The target is an NAD(P)H-binding protein from Actinomycetes. Its site combines an exposed strand, neighbouring loops and a helical surface with both nonpolar and charged side chains. All structures and binding effects described here are computed, not measured.

Target sequence: MKADVHDPDSMSSALAGSSVILSGLGIAGGDDPGALAAGARSVIAARPRLVVWLGAYGTGRSAPAAGVLTRNLLRMLGPQLADKVAADTIVLDAGGIVFHAGPLSNGALSATRRAVGLDRAPRRPFPARVSRATVAALMLDEAENPGEPGTIRIPLQR

Starting 66-residue minibinder: MKKINYAIVLGENGKPPPVLILKFVVEDGKATIIEWSGEDESEFSEENRLFVELVVEEKKKKLEEQ

In silico complex, binder last:
Amino acid sequence: MKADVHDPDSMSSALAGSSVILSGLGIAGGDDPGALAAGARSVIAARPRLVVWLGAYGTGRSAPAAGVLTRNLLRMLGPQLADKVAADTIVLDAGGIVFHAGPLSNGALSATRRAVGLDRAPRRPFPARVSRATVAALMLDEAENPGEPGTIRIPLQR
Amino acid sequence: MKKINYAIVLGENGKPPPVLILKFVVEDGKATIIEWSGEDESEFSEENRLFVELVVEEKKKKLEEQ
Repeated sequence: MKADVHDPDSMSSALAGSSVILSGLGIAGGDDPGALAAGARSVIAARPRLVVWLGAYGTGRSAPAAGVLTRNLLRMLGPQLADKVAADTIVLDAGGIVFHAGPLSNGALSATRRAVGLDRAPRRPFPARVSRATVAALMLDEAENPGEPGTIRIPLQR
Repeated sequence: MKKINYAIVLGENGKPPPVLILKFVVEDGKATIIEWSGEDESEFSEENRLFVELVVEEKKKKLEEQ
């Protein structure tokens, strides 16, 4: 189905009856500040039992774990950074689970993959790369056996 | 009996505001696609295609290995 995050009726129609929503809206940067927050509001308004949302490592609640270089890179996002933080907050406040990934690659699905809580994330000068396949699998695993509501996961290639 | 209705939400070309939504149901270890955009492959970004393909293909593989 096609929808538009700025058209709440289109989003409501498309998401109707969904118990679990997996969102990758934050996979790519956008040129439309506010689009991610709008998408998050529509996803929560559909009243799913669970939302698993993909966000970015070093934004919002994961910012303290990020190093100076990562924080400087993220400043280049400008208004888009605020949008990512707003969207994450909406999902977390509604009891969803947010994955904060480092740079995404098109590599293979990792056999040694894991998702860890924010307090157990390895400290690194740059966030570790993780494949889209690995992130998707970890988000699905979380949806099938959810952890604490309103928390952040860090997807790791190994 | 465990029936769970899933939706996957992605930017149409990797970027909102236009979005694509794939729906599938998982029941008794089987995954069935209910609805997706139905658009041809050229309308999906590579990022979206890899994400959706992985979720669907991993579910299919698990079901076939019973």

In the starting model, the binder's first strand pairs with target S19 through G24, its second strand runs along target M1 to A3, and its helix lies across the target surface from R132 to E144. Each mutant is built on, and compared with, the working design, the best so far. Mutations always refer to the binder.

A7L/F51R ranks far lower. No reliable complex is modelled. A7 normally hydrogen-bonds through its backbone to target V20 and L22, while helix residue F51 rests against target I27, A136 and M139. Leucine may crowd the paired strands, or arginine may bury a charge in a nonpolar patch.

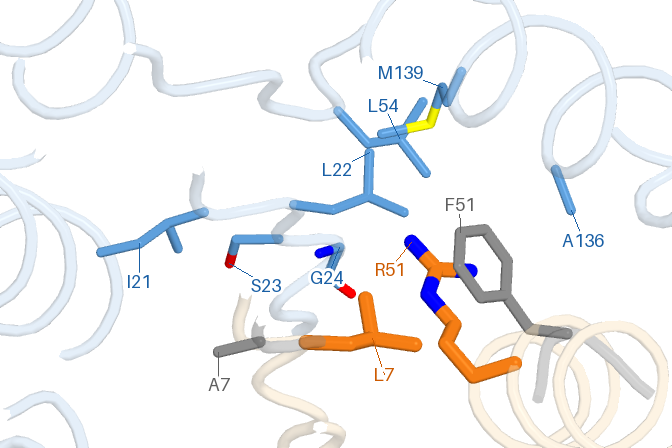
A7L and F51R near target L22, A136 and M139, with old side chains gray, new ones orange and target residues blue. Throughout, dashed lines are the polar contacts of just the one model drawn; the text follows the consensus of the predictions, so the two can differ.

With E39K/K62I, predicted binding is essentially unchanged. Loop position 39 has no lasting target contact with either charge. On the helix, K62 only grazes target D141 at this stage, so isoleucine has little to lose.

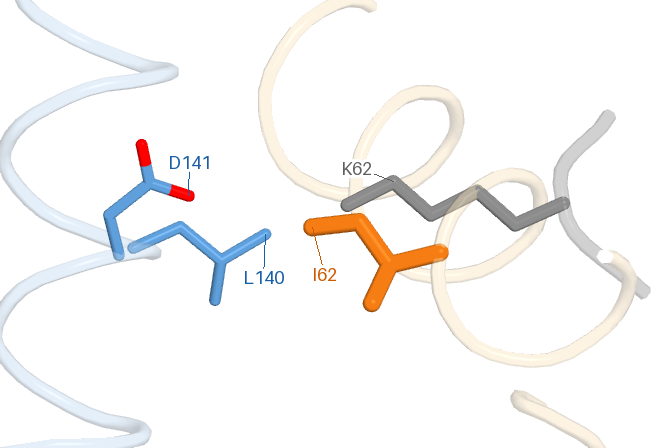
K62I near target L140 and D141.

L10V/V55I ranks far higher and becomes the working design. On the first strand, the smaller valine eases away from target G24. On the helix, the longer isoleucine keeps target A136 and trades L140 for L22. Reaching the target's strand may tie the two surfaces together, although neither mutation is tested alone.

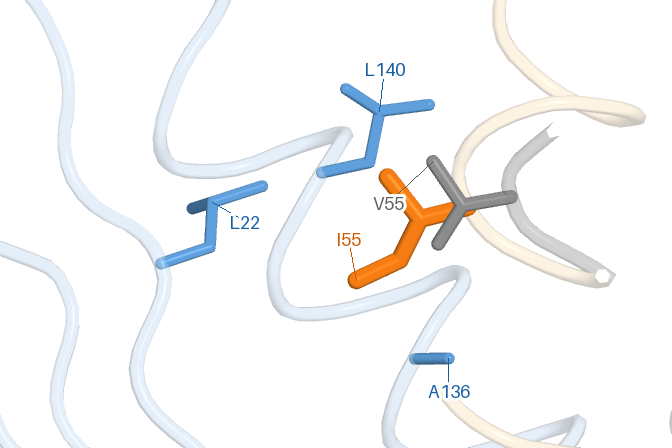
V55I with target L22, A136 and L140.

Y6L/V9Y greatly reduces predicted binding. The model finds no dependable placement for it. Both positions lie in the first strand, where Y6 leans on target V20, and V9 sits against target S23 while bonding to the backbone of L22 and G24. A tyrosine ring may be too large for valine's place.

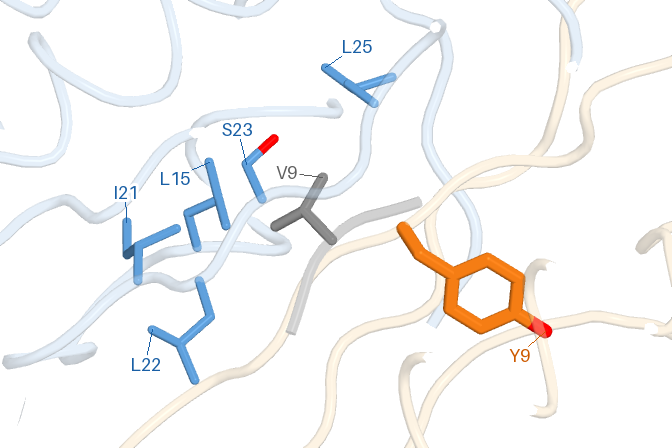
V9Y, laid onto the earlier design's pose, near target L15, S23 and L25.

Y6I/E43R ranks about level with the working design. Isoleucine keeps target V20 and adds L22, so position 6 apparently needs no ring. Arginine forfeits loop residue E43's salt bridge to target K2, and second-strand backbone bonds are lost, while binder N13 gains hydrogen bonds to target D31. These changes may offset each other.

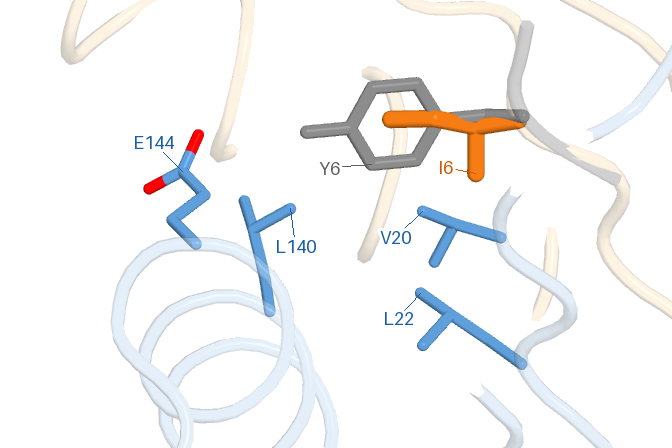
Y6I beside target V20 and L22.

For V9L/K59H, predicted binding is sharply reduced. Leucine preserves the strand pairing and extends to target L15 and L25, so added contact does not guarantee a gain. On the helix, histidine stays against target L140 but turns K59's salt bridge with target E144 into a hydrogen bond, probably a poorer match for a carboxylate.

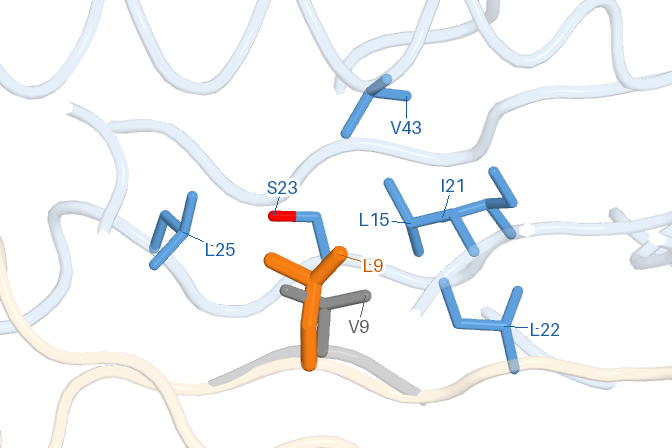
V9L among target L15, S23 and L25.

V9I/K62E ranks lower. Isoleucine holds valine's contacts and adds target L25. In the working design, K62 now forms salt bridges with target D141 and E144, and glutamate puts a negative charge beside both. Repulsion is a plausible cause, though the extra bulk at position 9 may contribute.

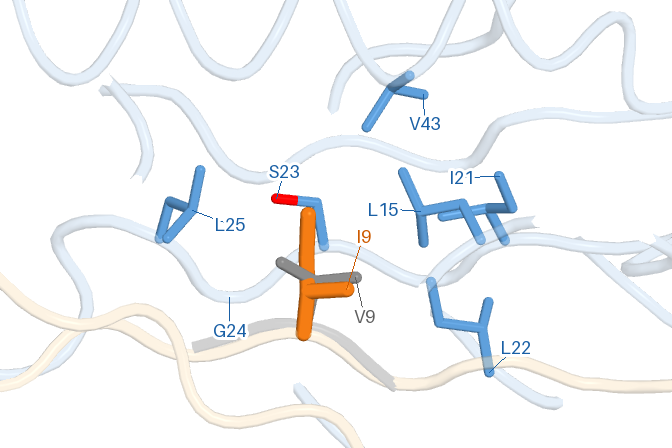
V9I near target L22, S23 and L25.

Predicted binding is also reduced for V19S/E47A. Serine keeps the second strand's backbone bond to target A3 but brings a hydroxyl into largely nonpolar surroundings. On the helix, alanine all but loses E47's contact with target R132 and cannot complement its charge. Either could be costly.

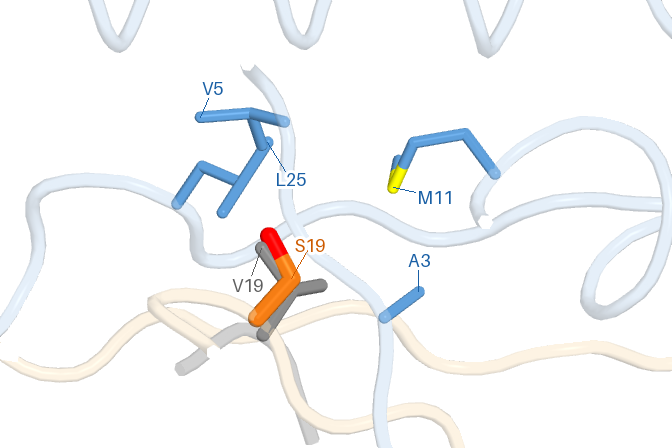
V19S near target A3, V5, M11 and L25.

I4K/L54Y ranks below the working design. Position 4 stays at the fringe, brushing target S19 and V20 and now A143. On the helix, tyrosine retains target A133 and adds R132. The ring may fit this surface poorly, but the contacts offer no clear explanation.

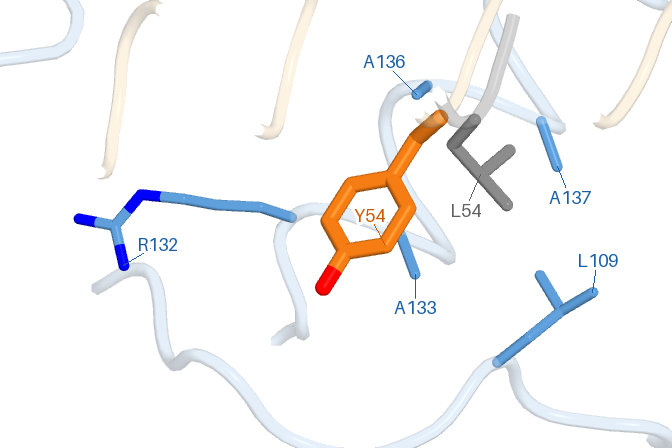
L54Y near target R132, A133 and A136.

L20R/L54V leaves predicted binding about the same. Second-strand L20 hardly meets target M1, whereas arginine lies against the like-charged target K2. Valine nestles among target A133, A136 and A137, and binder E58 gains a salt bridge to target R113, possibly compensating for the repulsion.

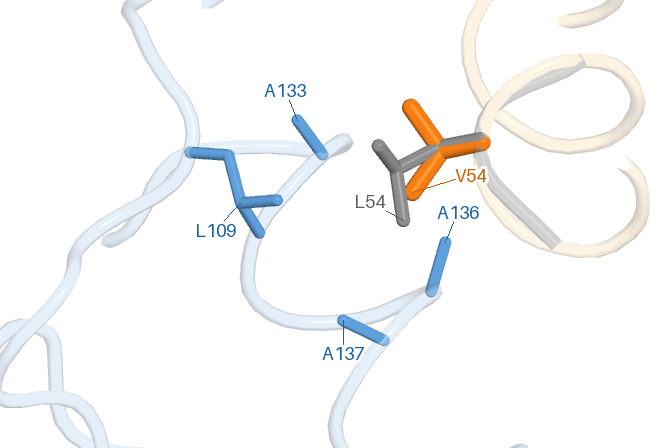
L54V with target A133, A136 and A137.

E43L/E47V ranks much lower. Leucine gives up the salt bridge to target K2, and valine loses touch with target R132. Since an earlier mutant tolerates losing the K2 bridge, and both mutants lacking E47 fall back, position 47 is the likelier cause.

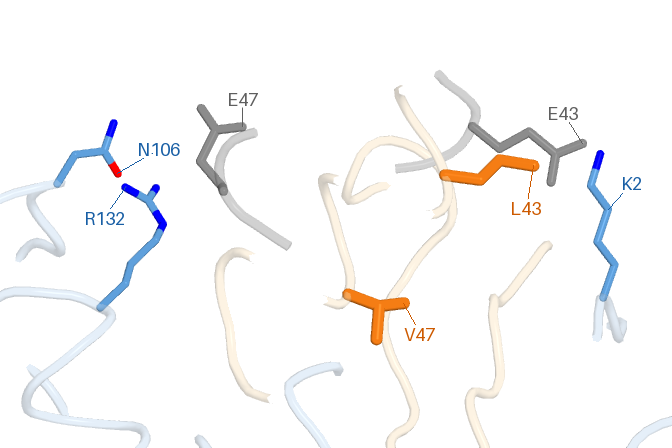
E43L and E47V near target K2 and R132.

With N5L/I8V, the ranking hardly moves. Leucine keeps the backbone bonds to target S19 and V20 and adds contact with target G17 and S18. Position 8 only skims target L22 either way. Pairing through the backbone probably leaves these first-strand side chains some freedom.

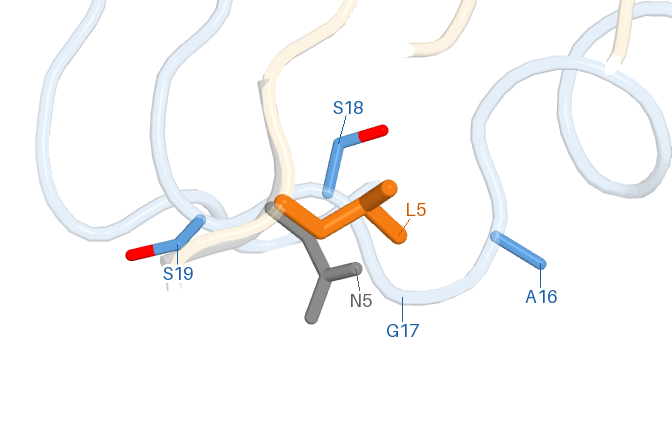
N5L beside target G17, S18 and S19.

L20F/K59F reduces predicted binding. F20 makes no persistent contact, and the second strand loses its backbone bonds to target M1 and A3. F59 still covers target L140 and E144 but cannot form a salt bridge. That missing charge is the stronger suspect, because the same strand bonds vanish in mutants that hold their rank.

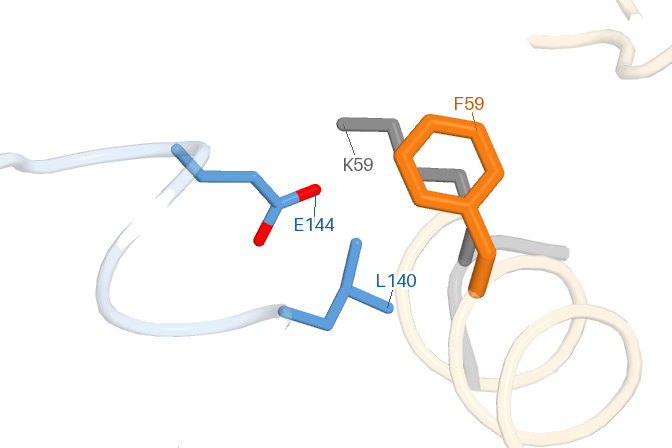
K59F against target L140 and E144.

Predicted binding is roughly unchanged for I4V/L50F. Valine, like isoleucine, sits at the edge of target S19 and V20, and helix position 50 stays clear of the target with either side chain. Both appear peripheral here.

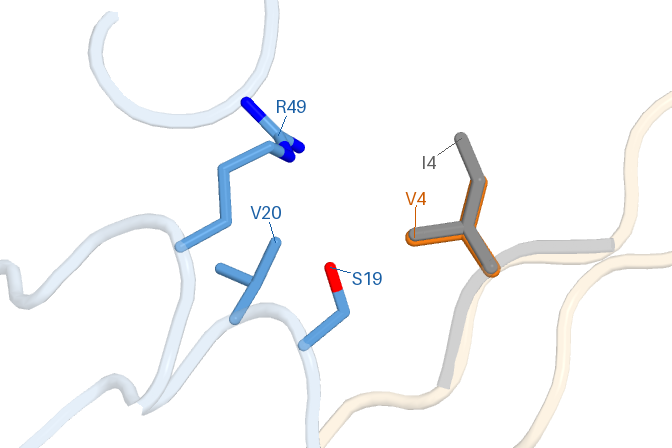
I4V near target S19 and V20.

V9R/I21F ranks far below the working design. Arginine keeps the strand pairing and hydrogen-bonds to target S23, but brings length and charge to a place that seems to suit something compact. On the second strand, phenylalanine touches target A14 while losing I21's contact with L15 and its backbone bond to M1.

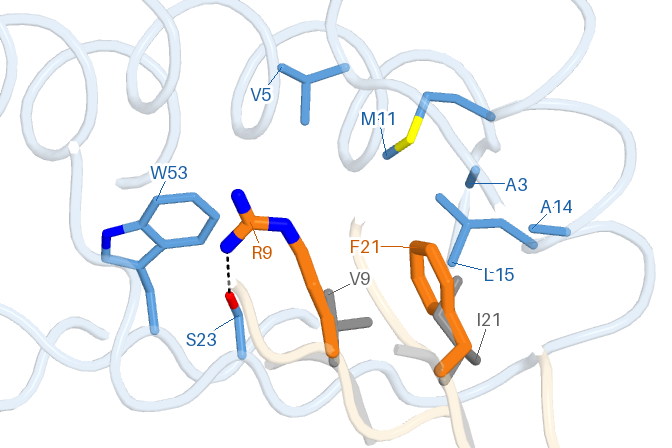
V9R and I21F near target A14, L15 and S23.

L50I/K59Y brings a large reduction in predicted binding. Isoleucine newly reaches target N106, R132 and A133, while tyrosine lies against target L140 and E144 without the salt bridge. Every mutant replacing K59 ranks lower, which suggests its charge matters, though each carries a second mutation.

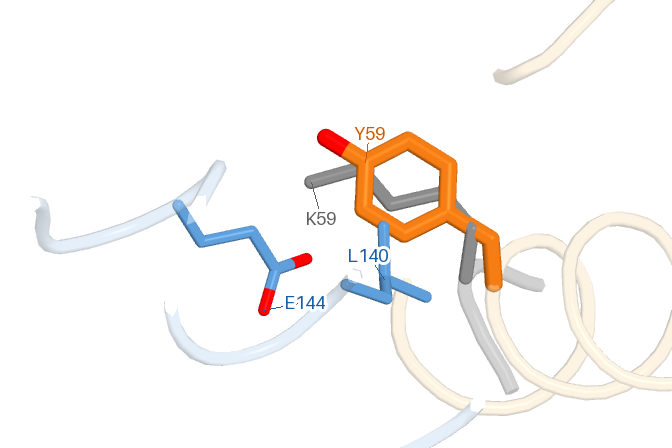
K59Y against target L140 and E144.

With P17A/V19A, predicted binding is improved, and both mutations join the working design. Unlike proline, alanine has a backbone NH to donate, and loop residue A17 hydrogen-bonds to target D4 and V5 while giving up proline's contact with D32. A19 keeps its backbone bond to target A3 and settles against A3 and M11. Smaller side chains may let this segment lie closer, but the credit belongs to the pair.

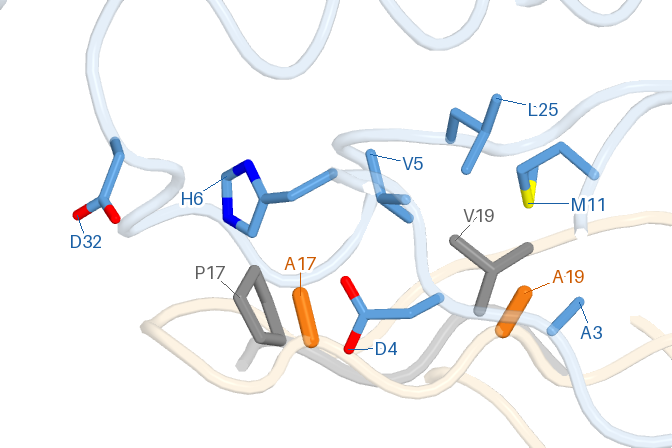
P17A and V19A near target A3, D4, V5 and M11.

The best design overall carries L10V/P17A/V19A/V55I. It ranks far higher than the start, and its interface is predicted with confidence.

Final sequence: MKKINYAIVVGENGKPAPALILKFVVEDGKATIIEWSGEDESEFSEENRLFVELIVEEKKKKLEEQ

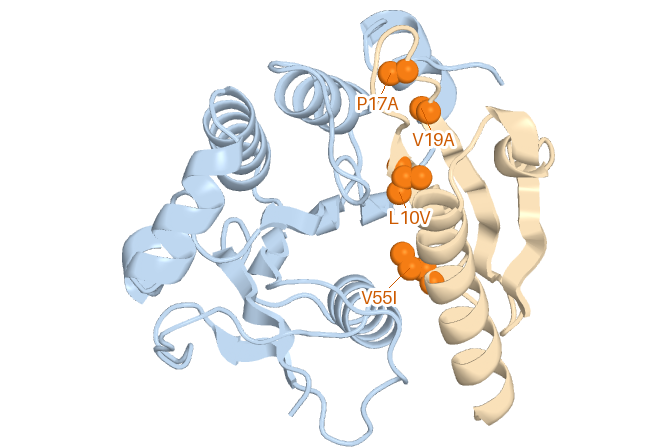
The final complex, with the target pale blue, the binder pale orange and side chains that differ from the start as orange spheres.

For this target, the predictions favor a binder that pairs its backbone with the exposed strand through positions 5, 7 and 9, and with the target's N-terminal segment through 17 and 19. Compact side chains suit these regions: alanine at 7, 17 and 19, and valine at 9 and 10. Every larger residue tried at 9 comes with a lower rank. I21 supplies nonpolar contact with target L15, while positions 4, 5, 6 and 8 tolerate some substitution.

On the helix, the models favor a nonpolar center, with F51 against target I27, A136 and M139, I55 against target L22 and A136, and leucine or valine at 54. Complementary charges flank it: E47 faces target R132, and K59 and K62 face the acidic patch of target D141 and E144. Because the mutations come in pairs, individual assignments remain inferences, but the predictions argue against enlarging 7 or 9, placing a charge at 51 or a ring at 54, neutralizing 47 or 59, and putting an acid at 62.